# Fitting a minibinder to a surface of arginines and alanines

This site on a transcriptional regulator from the Rhizobium/Agrobacterium group mixes charged arginines with nonpolar side chains and exposed backbone. A binder must accommodate the charges, cover the nonpolar surface and satisfy any polar groups it buries. All structures and binding effects here are computed, with no experimental measurement behind them.

Target sequence: MPTLTGMHLRAARALLRWRVQDLARKSRVPIETLKRAELLDGPANMTAPEQEAVIKVLQMAGVSLIEDPVLGFGAAFNRQPRSSDLIG

Starting minibinder: GDDDDDDDIDEEDVLAYIDLIKSQIRIAKYKKKKAESDPEISSKLKQTIVRYKKFEEELLALAKAGKFEEAKIIIDKLSKFVIALQ

Each mutant carries one edit to the binder and is compared with the parent sequence, the best design up to that point.

## 1. What does Ile75Trp do?

Ile75, in the binder's third helix, only grazes the target's Arg17. With tryptophan, predicted affinity decreases sharply. The mutant has no reliable bound arrangement, perhaps because the large, rigid ring is hard to accommodate here.

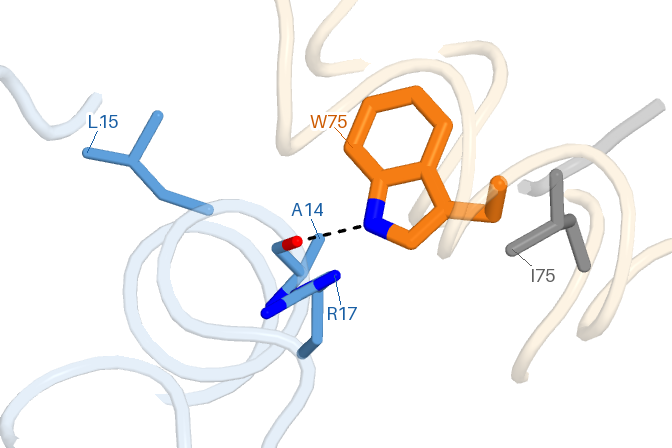
Ile75Trp beside the target's Ala14, Leu15 and Arg17, with the old side chain gray, the new one orange and target residues blue. Only one of the repeated predictions is pictured each time, with dashes for its possible hydrogen bonds; some don't hold up in repeat predictions, and the text doesn't count them.

## 2. How does Asp5Glu fare?

Asp5 lies in the binder's acidic opening loop and makes no lasting contact with the target. The edit is predicted to be harmless but brings no gain. Glutamate keeps the charge and likewise finds no steady partner, so the parent stays.

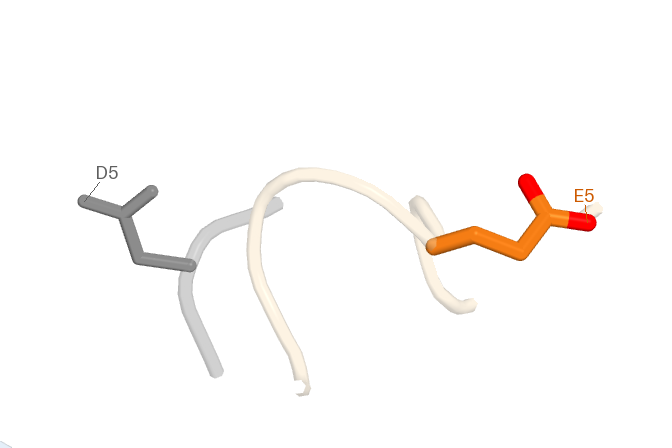
Asp5Glu, with the old binder laid onto the new pose and no target residue near enough to draw.

## 3. What follows from Leu20Phe?

Leu20, in the binder's first helix, rests against the target's Ala14 and Leu15. The mutant is a far poorer predicted binder. It cannot be placed confidently on the target, suggesting that this nonpolar patch fits a branched leucine but not a flat ring.

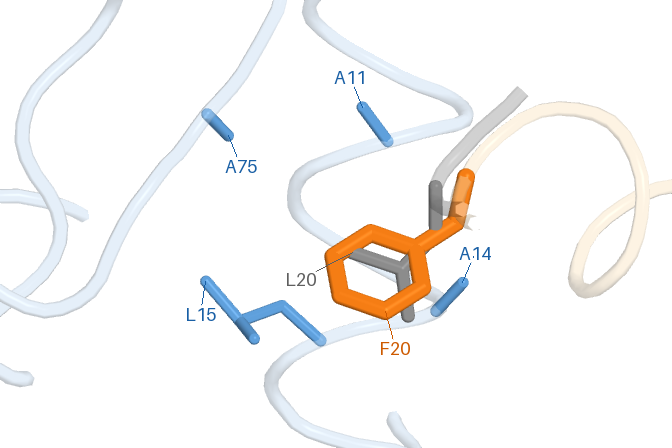
Leu20Phe with the target's Ala11, Ala14, Leu15 and Ala75.

## 4. What happens with Ile75Met?

This edit also replaces the isoleucine that brushes the target's Arg17. Predicted affinity increases, and the mutant becomes the parent sequence.

Met75 has no steady target contact itself. Elsewhere, the binder's Asp6 and Asp8 gain backbone hydrogen bonds to the target's Arg19, and its Asp13 settles against that arginine. The benefit may be indirect, with flexible methionine letting the helices adjust in a way that isoleucine and tryptophan do not.

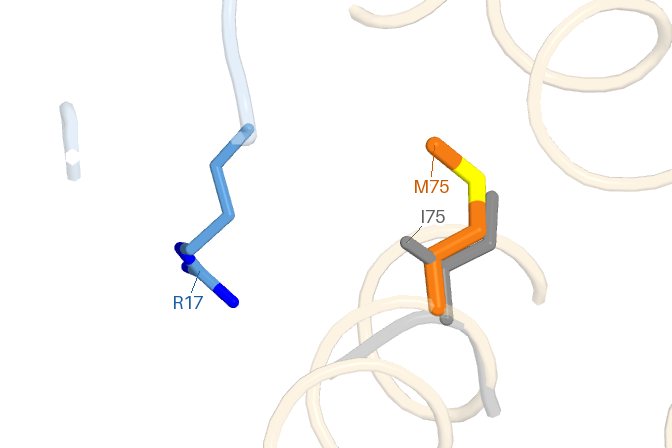
Ile75Met beside the target's Arg17.

## 5. What is the effect of Tyr17Phe?

The binder's Tyr17, in the first helix, lies against the target's Ala14. Removing its hydroxyl is predicted to be very damaging. The ring still meets Ala14, but the binder's Asp6 loses its backbone hydrogen bond to the target's Arg19, and Asp13 stops packing there. The contacts do not reveal why the hydroxyl matters.

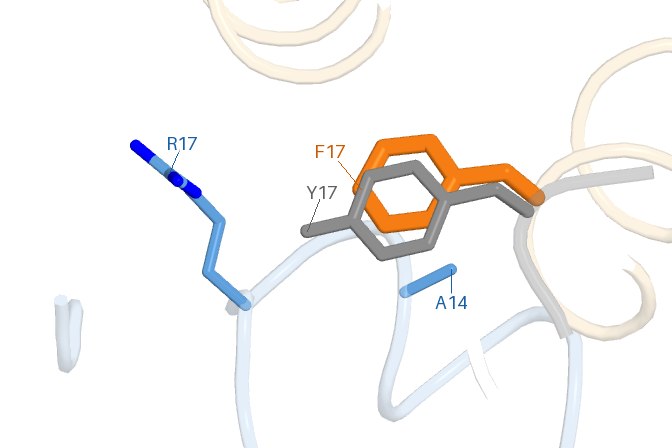
Tyr17Phe with the target's Ala14 and Arg17.

## 6. How does Asp13Trp compare?

In the parent's first helix, Asp13 forms salt bridges with the target's Arg13 and Arg19 and also packs against the latter. The mutant is predicted to bind much worse.

Tryptophan contacts the target's Trp18 and Arg19, and the binder's Gln86 gains packing with the target's Gln80. However, both salt bridges disappear, as do the backbone hydrogen bonds from the binder's Asp6 and Asp8. Added packing apparently cannot replace a negative charge between two arginines.

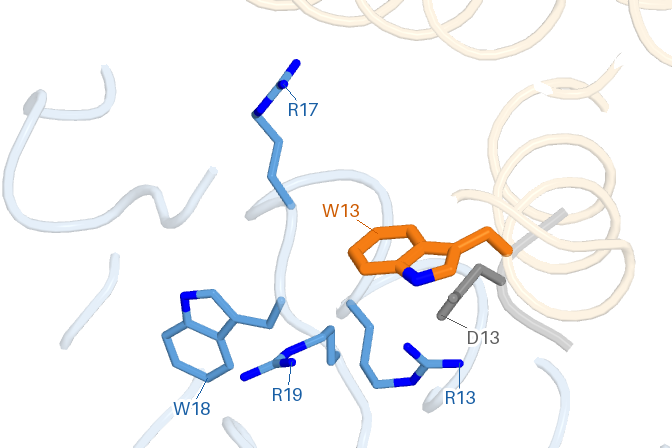
Asp13Trp among the target's Arg13, Arg17, Trp18 and Arg19.

## 7. What does Arg26Leu change?

The binder's Arg26, in the first helix, hydrogen bonds to the backbone of the target's Leu71 and Phe73 and leans on Leu71. Predicted affinity decreases with this edit.

Leucine keeps the packing, and the binder's Ile27 now reaches the target's Ala76. Losing the side chain's hydrogen bonds is a likely cause of the decline. Farther away, the binder's Asp6 and Asp13 also lose contacts with target arginines.

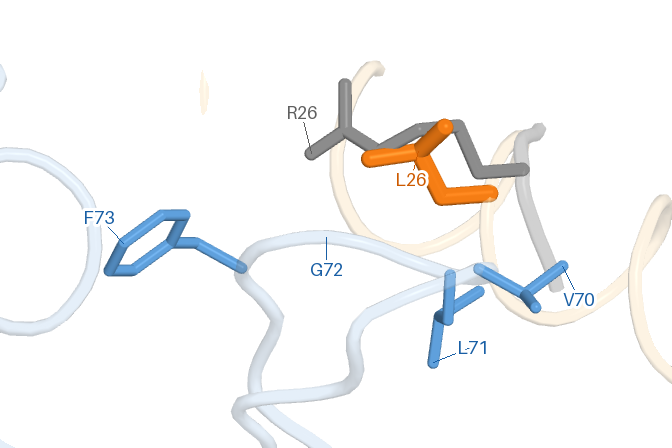
Arg26Leu beside the target's Val70, Leu71, Gly72 and Phe73.

## 8. What comes of Tyr17Trp?

Here tryptophan replaces the binder tyrosine that covers the target's Ala14. The edit is predicted to be strongly harmful. The larger ring touches both Ala14 and Arg17 of the target, while the binder's Gln86 loses contact with the target's Pro81. Since phenylalanine also fares badly, tyrosine's particular shape and hydroxyl seem to matter beyond aromatic character.

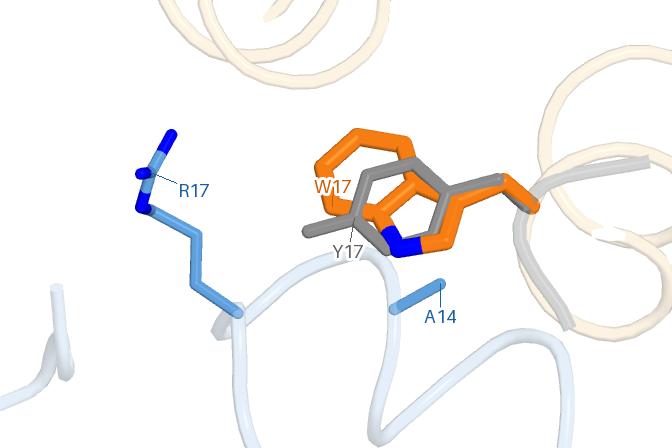
Tyr17Trp with the target's Ala14 and Arg17.

## 9. How does Gln86Leu perform?

The binder's terminal Gln86 lies against the target's Phe77 and Pro81 and makes a backbone hydrogen bond to its Gln80. Predicted affinity is essentially unchanged, and the parent is retained. Leucine packs against Phe77 and Gln80 instead, apparently trading one set of contacts for a comparable one.

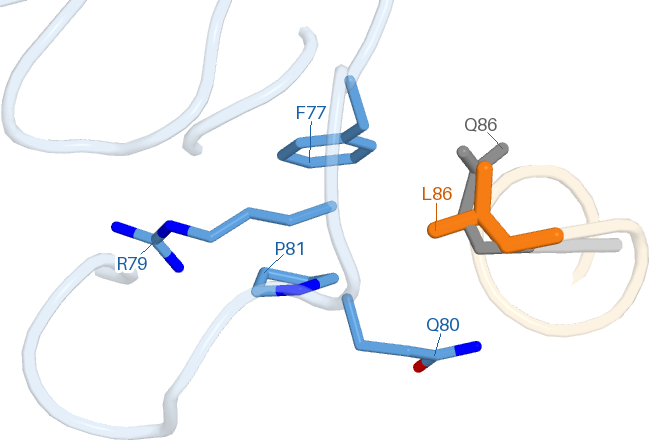
Gln86Leu near the target's Phe77, Arg79, Gln80 and Pro81.

## 10. What does Ala16Glu do?

Ala16, in the binder's first helix, sits against the target's Arg10. With glutamate, the design is predicted to bind far worse. No dependable pose emerges. An acid beside an arginine looks attractive, but there may be room here for little more than a methyl group.

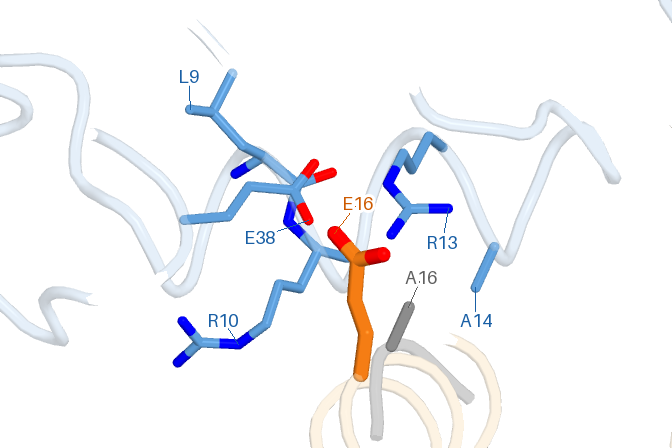
Ala16Glu laid onto the earlier design's pose, with the target's Leu9, Arg10, Arg13, Ala14 and Glu38.

## 11. What happens with Asp76Tyr?

Asp76, in the binder's third helix, forms a salt bridge with the target's Arg17. The edit is predicted to be tolerated, without advantage, so it is not carried forward.

Tyrosine packs against Arg17, the binder's Lys72 no longer lies close to that like charge, and its Ile83 gains contact with the target's Leu86. Together these changes may offset the missing salt bridge.

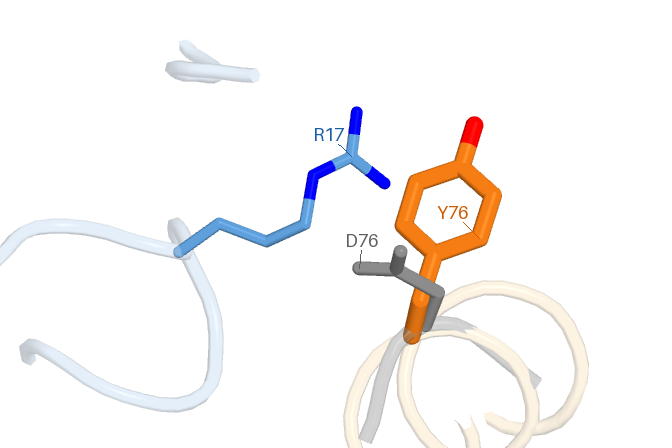
Asp76Tyr beside the target's Arg17.

## 12. How does Asp19Ser fare?

The binder's Asp19, in the first helix, packs against the target's Arg10 and forms a salt bridge with it. Serine is predicted to be advantageous, and this mutant becomes the parent sequence.

Ser19 hydrogen bonds to Arg10 and nestles against the target's Met7, Arg10 and Ala11. The binder's Glu12 gains a backbone hydrogen bond to the target's Arg13, while its Arg26 loses the one to Leu71. A neutral hydroxyl probably suits this partly nonpolar spot because it costs less to bury than a carboxylate.

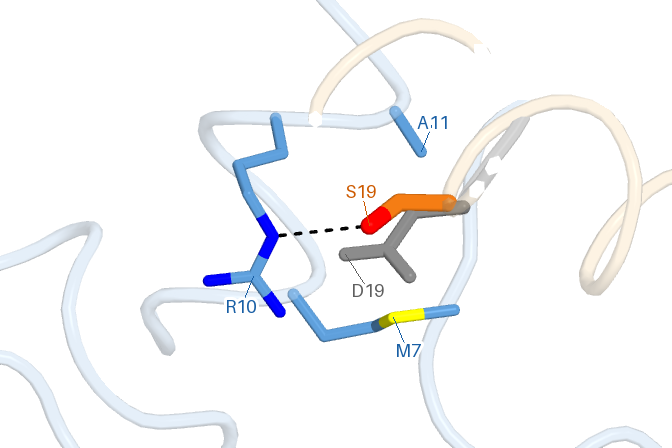
Asp19Ser with the target's Met7, Arg10 and Ala11.

## 13. What does Leu20Phe do in this parent?

The binder's Leu20 still contacts the target's Ala14 and Leu15, now with Ser19 and Met75 present. Predicted affinity again decreases steeply. As before, no trustworthy pose is found, which suggests that the poor fit belongs to the position itself.

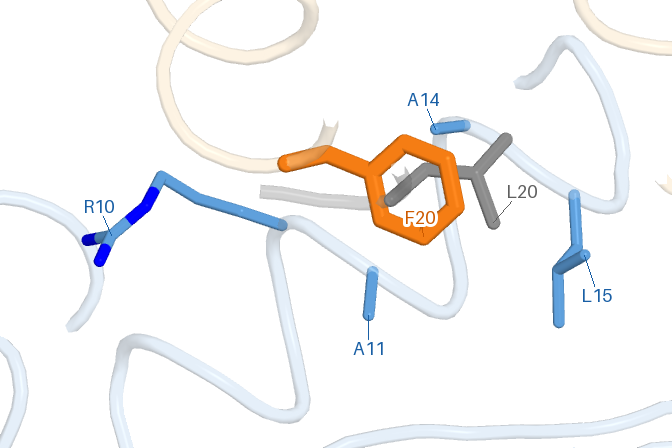
Leu20Phe with the target's Arg10, Ala11, Ala14 and Leu15.

## 14. What follows from Ala16Tyr?

Tyrosine replaces the binder alanine that rests on the target's Arg10. This mutant is a much poorer predicted binder. Like the glutamate version, it lacks a convincing bound arrangement, pointing to size as the shared problem.

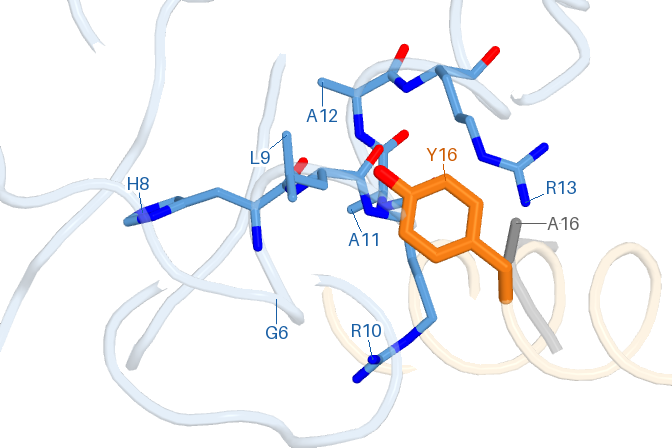
Ala16Tyr laid onto the earlier design's pose, with the target's Gly6, His8, Leu9, Arg10, Ala11, Ala12 and Arg13.

## 15. What is the effect of Ala16Thr?

The same alanine, against the target's Arg10, now becomes threonine. The edit is predicted to be severely damaging.

Thr16 still meets Arg10, and the binder's Val82 gains contact with the target's Phe77. However, the binder's Asp8 loses its backbone hydrogen bond to the target's Arg19, and its Glu12 and Asp13 lose their bonds to Arg13. Even a small branch may push the helix out of position.

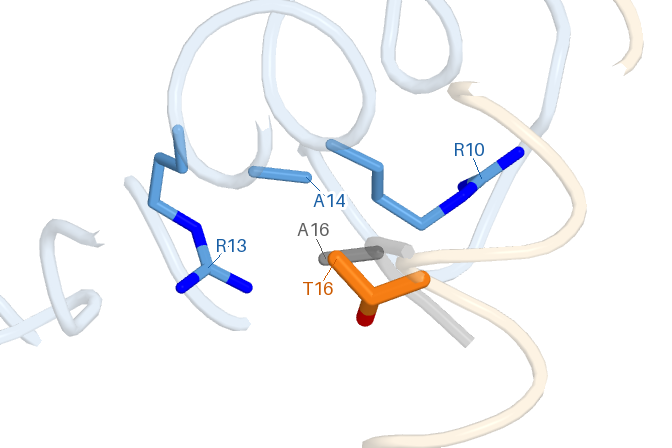
Ala16Thr with the target's Arg10, Arg13 and Ala14.

## 16. How does Ser19Thr compare?

The binder's Ser19 touches the target's Met7, Arg10 and Ala11 and hydrogen bonds to Arg10. The mutant is predicted to bind about equally well, so serine stays. Threonine preserves all these contacts, and the binder's Arg26 regains its hydrogen bond to the backbone of the target's Leu71. Either small hydroxyl side chain appears to fit.

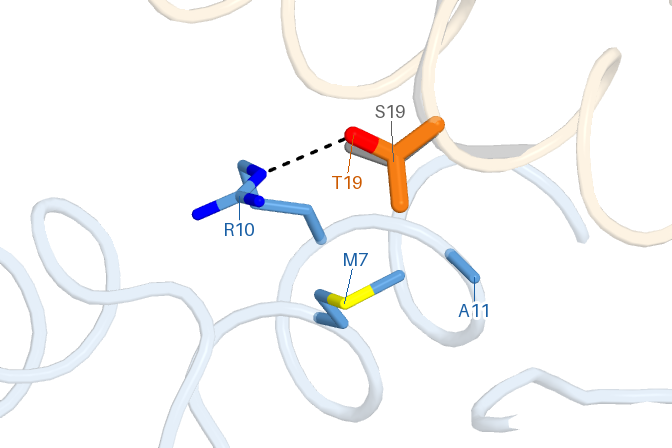
Ser19Thr with the target's Met7, Arg10 and Ala11.

## What does this target want from a binder?

The best design combines Ile75Met and Asp19Ser. It has a confidently modelled interface and is predicted to bind far better than the starting design.

Final sequence: GDDDDDDDIDEEDVLAYISLIKSQIRIAKYKKKKAESDPEISSKLKQTIVRYKKFEEELLALAKAGKFEEAKIIMDKLSKFVIALQ

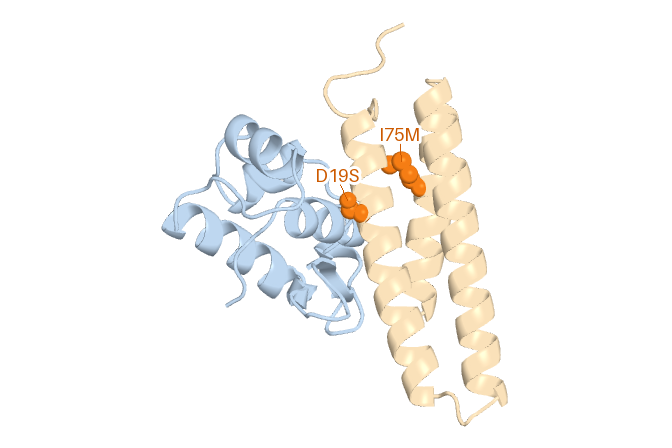
The whole final complex, with the target pale blue, the binder pale orange and side chains that differ from the start as orange spheres.

The binder's first helix carries most of the interface. The predictions favor aspartate at 13, pairing with the target's Arg13 and Arg19, and alanine at 16. They also favor tyrosine at 17 and leucine at 20 over the target's Ala14, serine or threonine at 19 beside its Arg10, and arginine at 26 to bond with its backbone.

The binder's Ser23 and Gln24 also bond to target backbone, while its Ile27, Tyr30 and Ile83 add nonpolar packing, though these positions are untested. Methionine is preferred at binder position 75, probably indirectly, and positions 5, 76 and 86 tolerate the alternatives tried.

The predictions argue against enlarging Ala16, placing bulky rings at 13, 20 or 75, swapping Tyr17 for another aromatic residue, or removing the hydrogen bonding of Arg26. They also suggest that a nearby target arginine does not always call for an acid, since fit and the surrounding surface matter too.